# Designing a minibinder against TrpR

The target was TrpR from Xanthomonadales: MKRRDPRPDDDRALDDLIQAILTLRSPGEVRAFLEDLCTPAELEAMSDRWHVVPLLIEDVPYREIHDRTGVSVTTIGRVARCLELGAGGYRLVAERLGFRPGRREPAPRGREDGR

The starting binder was: SREEKRKIIEVGRKTLENEKDYFVSEVKDAIEKGEGAREKIEEAIRDYLSDVEETLEDTKERLRAA

Co-folded model of the target and the binder:
């Protein structure tokens, strides 16, 4: 779709949805809102895409991602390109959740190890 | 910019490489198992070609926008 006709009021609906999401304070509230907003198929598709993101950041091979998640290679490729070339939202959330490149879990750093 | 286009091409190339690796792995598995190998290989070829086509189309669209 083209975006040559800037219509601030047309974008207001998306902005309003974003503000609604920002009011949510707990996993239960987020679940309830997503379940009302989405069909079950939409929730599954979004969950699938997110499931792939940490695995791509950890450099898991596509075959293993597919075997573990059931997500098609076409979708894995789309998520991979979006992760590198998209708006940065996947990387932002993944970083906040502690996912790191080439590592299954955070290193056990604590404060230090040499004491 | 030229740097943006280079990154788009590199990400597309890496996606294609991963799609190839998946395809090769599927073919090797089908050969190793033997039974039904022909049908599984034919399916893997169709899926691979579809994946490559998708990746090339997405890459072309991103290059036009860059």
């Amino acid at each position: 779709m083209k975006r040559r006709d800037p219509r601030p009021d047309d974008d207001r609906a998306l902005d309003d949805l974003i503000q609604a999401i920002l009011t949510l304070r707990s996993p239960g509230e987020v679940r309830a809102f997503l379940e009302d907003l989405c069909t079950p198929a939409e929730l599954e598709a979004m969950s699938d895409r997110w499931h792939v993101v940490p695995l791509l950041i950890e450099d898991v091979p596509y075959r293993e991602i597919h075997d573990r998640t059931g997500v098609s290679v076409t979708t894995i490729g789309r998520v991979a390109r979006c992760l590198e070339l998209g708006a940065g939202g996947y990387r932002l959330v993944a970083e906040r959740l502690g996912f790191r490149p080439g590592r299954r879990e955070p290193a056990p750093r604590g404060r230090e190890d040499g004491r | 910019s030229r740097e943006e286009k280079r990154k788009i091409i590199e990400v597309g190339r890496k996606t294609l490489e991963n799609e190839k690796d998946y395809f090769v792995s599927e073919v090797k598995d089908a050969i190793e198992k033997g039974e039904g190998a022909r049908e599984k290989i034919e399916e893997a070829i169709r899926d691979y070609l579809s994946d490559v086509e998708e990746t090339l189309e997405d890459t072309k669209e991103r290059l036009r926008a860059a």

All structures and effects described here were predicted by computation at the binding interface, not measured.

## The contact faces of the binder helices

The first variant made the swaps D51N and R62D on binder helix 2, and predicted affinity decreased. N51 kept the hydrogen bond to target T74 but no longer rested against target V73. Binder R62 had touched target L85 while lying near the like charge of target R81; D62 traded this for a salt bridge to R81. That attraction apparently did not cover the losses, which included the hydrogen bond from binder T55 to target R81. The starting design remained the template, the best design so far, on which each variant was built.

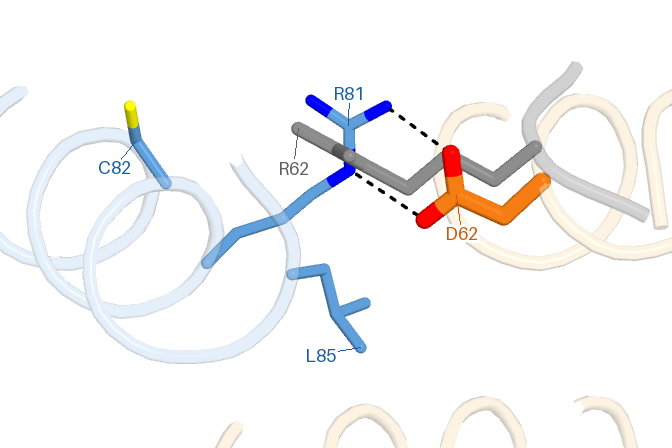
R62D near target R81, C82 and L85, with the old side chain in gray, the new one in orange and target residues in blue. Only one of the repeated predictions is pictured each time, with dashes for its possible hydrogen bonds; the text goes by what most predictions agree on, which may be fewer bonds.

Combining N18F on helix 1 with E54Q on helix 2 was strongly disfavored by the calculation. Binder N18 had leaned on target Y62, and binder E54 had formed a salt bridge with target R78. The variant could not be placed reliably on the target, so its contacts were unknown. Added bulk at 18 or lost charge at 54 could have been responsible.

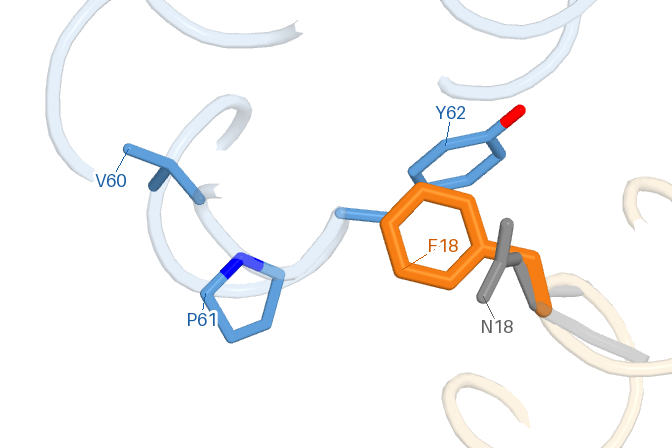
N18F overlaid on the template's pose, near target V60, P61 and Y62.

With Y22H and E54L, the binder was predicted to bind far more weakly. The ring of binder Y22 had lain against target Y62, R63, H66 and V73. Histidine offers a smaller, more polar ring, and leucine cannot pair with the charge of target R78. No dependable complex emerged to show which mattered.

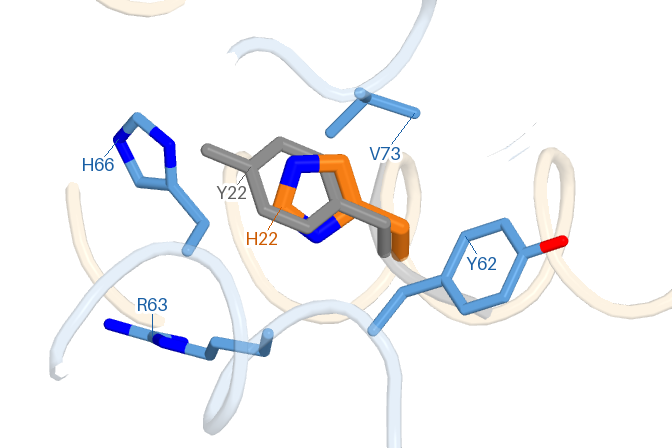
Y22H superimposed on the template, among target Y62, R63, H66 and V73.

V11F and E19N, both on helix 1, were predicted to destabilize the complex greatly. Binder V11 had nestled among target R81, E84 and L85, whereas binder E19 had only grazed target Y62 and V73. Crowding by phenylalanine was a plausible cause, although the variant's placement was too uncertain to confirm it.

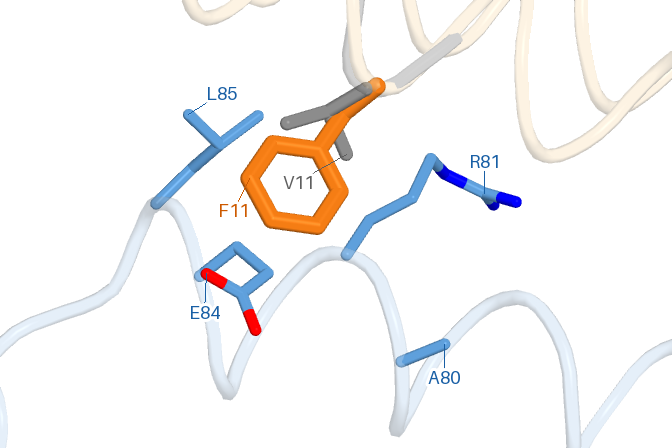
V11F set onto the template's pose, beside target A80, R81, E84 and L85.

Predicted affinity decreased sharply in the variant carrying T15Y and Y22D. Binder T15 had sat against target G77, where a tyrosine may have lacked room, and aspartate at 22 removed a broad aromatic surface. The calculation found no convincing bound arrangement.

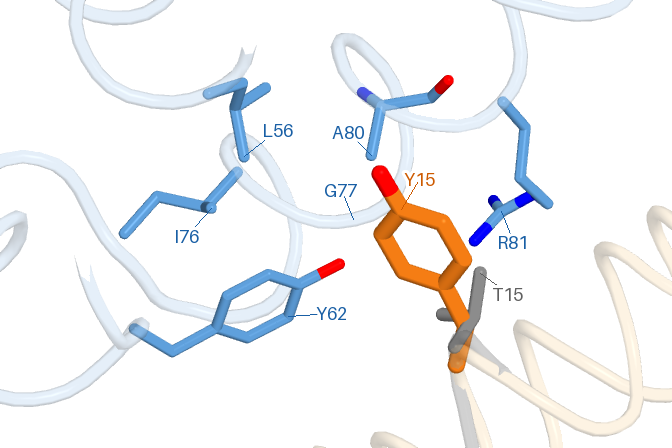
T15Y overlaid on the template, near target Y62, G77, A80 and R81.

The pair Y22K and R62F was also heavily disfavored by the calculation, and its position on the target was unresolved. Phenylalanine might in principle have suited target L85, which binder R62 had touched. Lysine, however, replaced a well-packed ring with a flexible, positive side chain where target R63 could have repelled it.

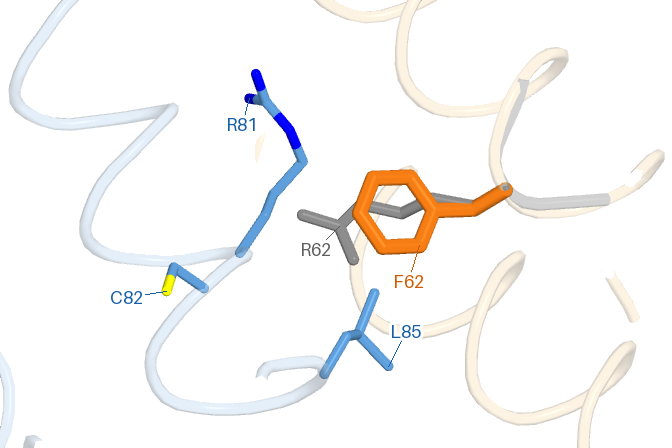
R62F placed on the template's pose, next to target R81, C82 and L85.

K7E together with E19D was predicted to bind much more weakly. Binder K7 had donated a hydrogen bond to the backbone of target E84 and lain against target L85. A charged glutamate cannot donate that bond, while aspartate shortened a side chain that had hardly reached the target. Without a trustworthy model of the complex, neither swap could be singled out.

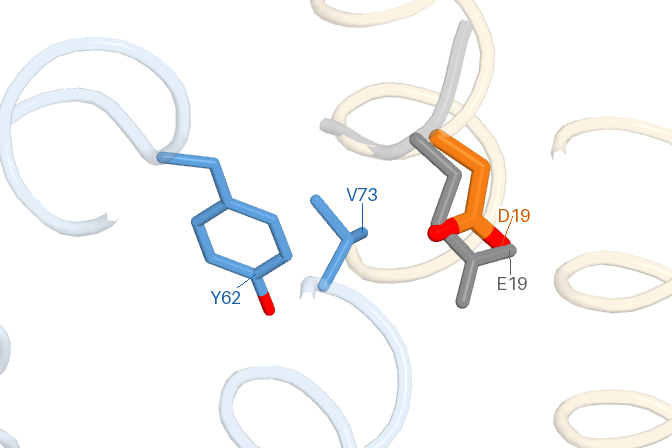
E19D superimposed on the template, near target Y62 and V73.

## Around target L85, Y62 and R63

The next variant introduced E4R and E19H on helix 1, and predicted affinity increased. Binder E4 had made no lasting contact, but R4 formed a hydrogen bond to the backbone of target L85. H19 settled against target Y62 and V73, which the glutamate had only brushed. A long hydrogen-bond donor and a flat ring seemed to suit these sites, though their contributions could not be separated. Helix 2 contacts shifted too, with binder E54 gaining a salt bridge to target R81. This variant became the template.

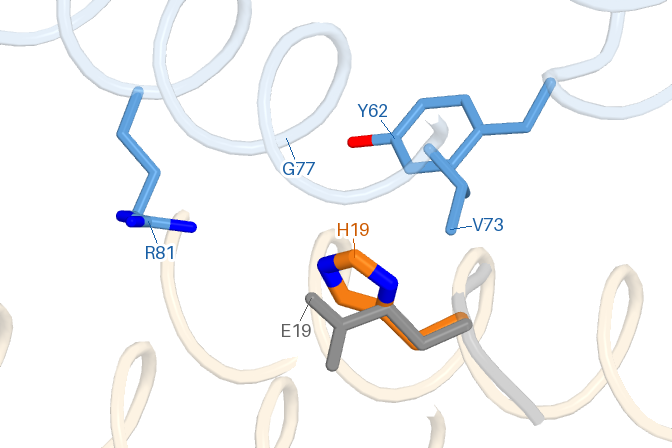
E19H with target Y62, V73, G77 and R81.

D29Y and D58T, made on this new template, were predicted to destabilize the complex severely. Binder D29 had paired with target R63, whereas Y29 found no stable partner. Binder D58 had lain along target R81 in a salt bridge, and T58 offered only a hydrogen bond. Each swap took an acid away from a target arginine, the likely source of the loss.

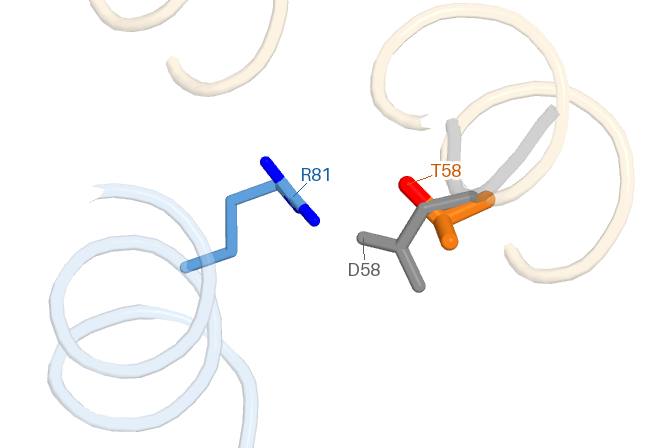
D58T beside target R81.

Y22F with R62Y left predicted affinity about the same. F22 preserved the packing against target Y62, R63, H66 and V73, suggesting that the ring mattered more than its hydroxyl. The tyrosine at binder position 62 still touched target L85, but lacked the hydrogen bond to its backbone that arginine made in this template. Neither swap was kept.

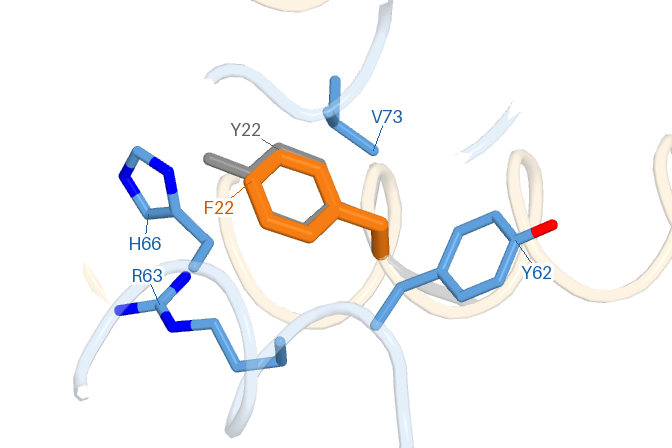
Y22F among target Y62, R63, H66 and V73.

## Facing the target's arginines

A variant with E54Y and R62K was predicted to bind more weakly. Y54 still lay against target R78, but the salt bridges to target R78 and R81 were gone. K62 stayed in contact with target L85 without bonding to its backbone. One reading was that packing at position 54 could not stand in for charge.

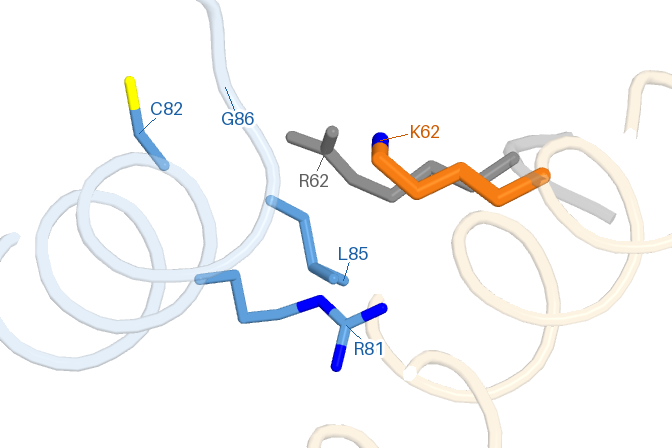
R62K near target R81, C82, L85 and G86.

D29S plus E54Q was disfavored by the calculation. S29 scarcely reached target R63, the salt-bridge partner of binder D29, and Q54 made a hydrogen bond to target R78 in place of the glutamate's ion pairs. Because glutamine is nearly the same size as glutamate, the result again pointed toward charge, at either or both positions.

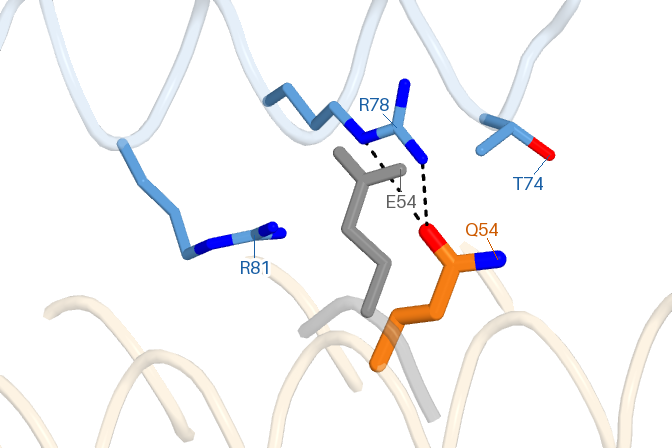
E54Q with target T74, R78 and R81.

When E26R was combined with R62Y, the predicted stability of the complex hardly changed, and the template stayed. R26 gave up the salt bridge that binder E26 had made with target R63, and the new tyrosine again touched target L85 without a hydrogen bond. The lost bridge may have been dispensable, or offset by new packing of binder R4 against target L85 and binder T55 against target R81.

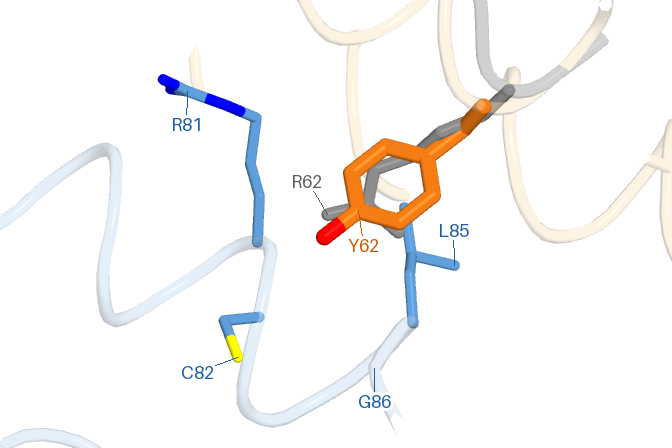
R62Y beside target R81, C82, L85 and G86.

## Along the target helix from T74 to L85

V11L and K14Y brought a large decrease in predicted affinity, and no reliable binding geometry was found. Binder K14 had had no regular partner, while binder V11 had fitted against target R81, E84 and L85. Taken with the V11F variant, this suggested little spare room at position 11, although neither enlargement was tested alone.

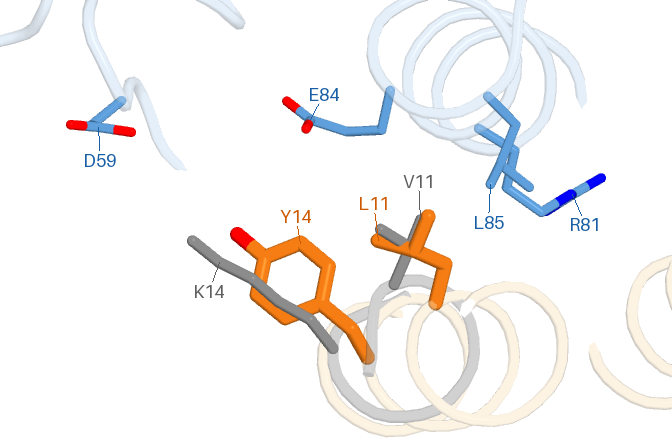
V11L and K14Y with target D59, R81, E84 and L85.

The combination of T55D and R62Y was predicted to destabilize the complex. D55 replaced a hydrogen bond to target R81 with packing and a salt bridge, but neighboring binder E54 lost its own bridge to R81 and its packing against target R78. The tyrosine behaved as before and had seemed harmless then, so competition between adjacent acids for the same arginine was the likelier explanation.

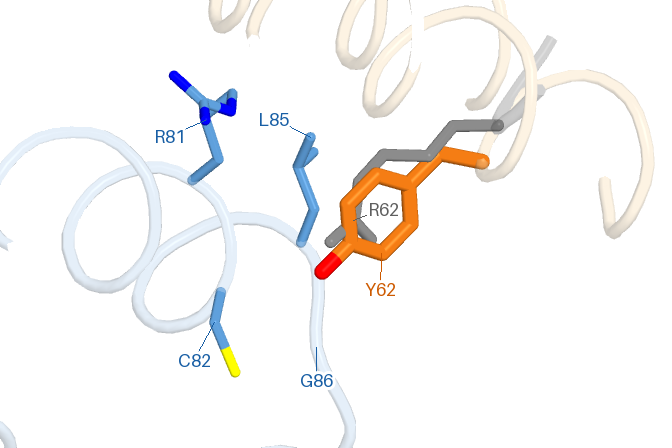
R62Y and the surrounding target residues R81, C82, L85 and G86.

K20R on helix 1 with D51N on helix 2 was favored by the calculation and became the template. The contacts did not explain the gain: neither lysine nor arginine at 20 engaged the target consistently, and N51 touched and hydrogen-bonded to target T74 just as D51 had. D51N had also been part of the disfavored first variant, a reminder that a pair's outcome need not apply to each swap.

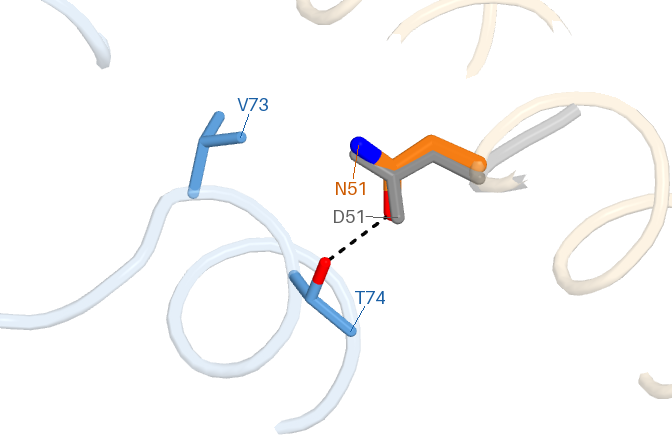
D51N next to target V73 and T74.

With T15I and D58Q, predicted affinity decreased. Binder T15 had by now come to rest on target R81, and I15 extended that contact to target A80 and E84. Q58 reached target L85 but exchanged the salt bridge to R81 for a hydrogen bond. Binder R4 and K7 also lost their bonds to the target backbone, so the added packing apparently came at the expense of more useful polar contacts.

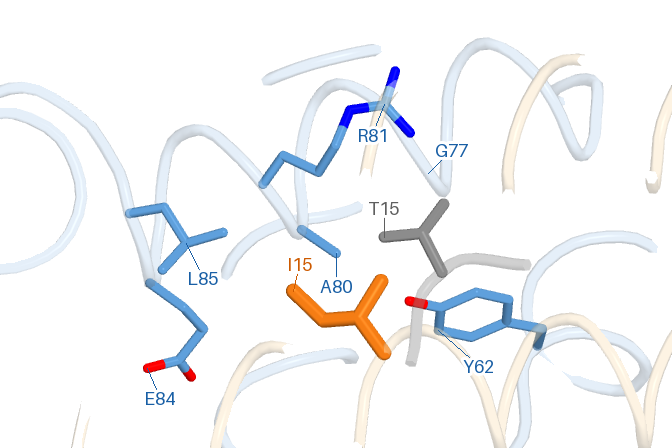
T15I near target G77, A80, R81 and E84.

V24I paired with D58Q was predicted to bind far more weakly. Binder position 24 had no steady contact before or after, whereas Q58 only skimmed target R81, which the aspartate had held in a salt bridge. Binder S25 also lost its backbone hydrogen bond to target R63. An indirect effect of V24I remained possible, but every variant that replaced D58 had fared worse.

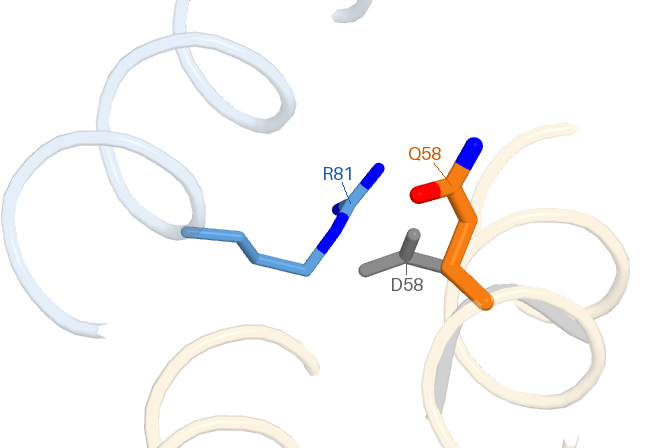
D58Q beside target R81.

T15I and Y22F together left predicted affinity essentially unchanged, and the template was retained. I15 added contact with target A80, and F22 kept the tyrosine's packing partners. In exchange, binder V11 lost touch with target R81, and the backbone bond from binder S25 to target R63 disappeared. Isoleucine thus seemed tolerable at 15, implicating D58Q in their earlier pairing.

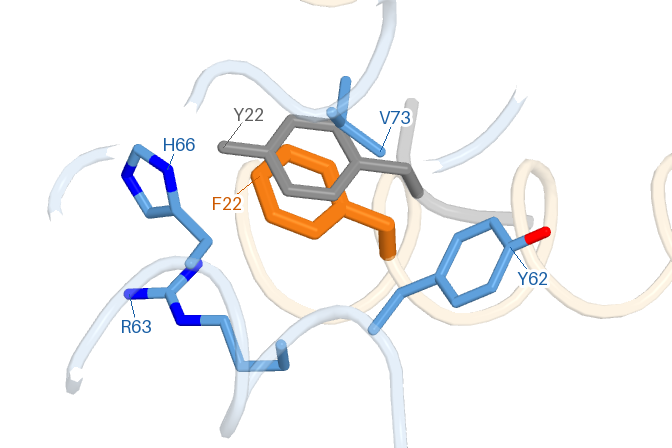
Y22F against target Y62, R63, H66 and V73.

## The whole interface

The best design carried E4R, E19H, K20R and D51N, and was predicted, with a confidently modelled interface, to bind far more tightly than the starting binder.

Its sequence was: SRERKRKIIEVGRKTLENHRDYFVSEVKDAIEKGEGAREKIEEAIRDYLSNVEETLEDTKERLRAA

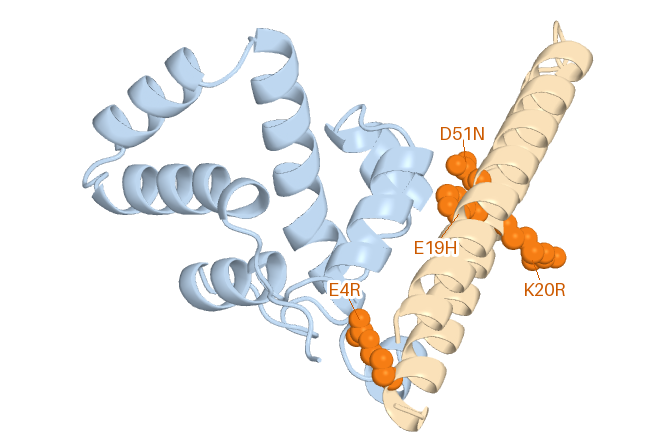
The final complex, with the target in pale blue, the binder in pale orange and side chains that differ from the start as orange spheres.

On binder helix 1, the predictions favored a six-membered aromatic ring at 22, either tyrosine or phenylalanine, against target Y62, R63, H66 and V73, with N18 and H19 packed alongside. Near target E84 and L85, they favored a compact valine at 11 and long, positive donors at 4 and 7 that could reach the target backbone. Threonine or isoleucine served at 15.

On binder helix 2, the predictions favored acids at 54 and 58, facing target R78 and R81, and neutral hydrogen-bonding residues at 51 and 55, facing target T74 and R81. Binder position 62 appeared to accept arginine or tyrosine against target L85.

Because swaps always came in pairs, these preferences remained inferences. Within that limit, the calculations argued against enlarging binder position 11, putting aromatics at 15 or 18, using histidine or a charged residue at 22, reversing the charge at 7, adding an acid at 55 or 62, and removing the acids at 54, 58 and possibly 29.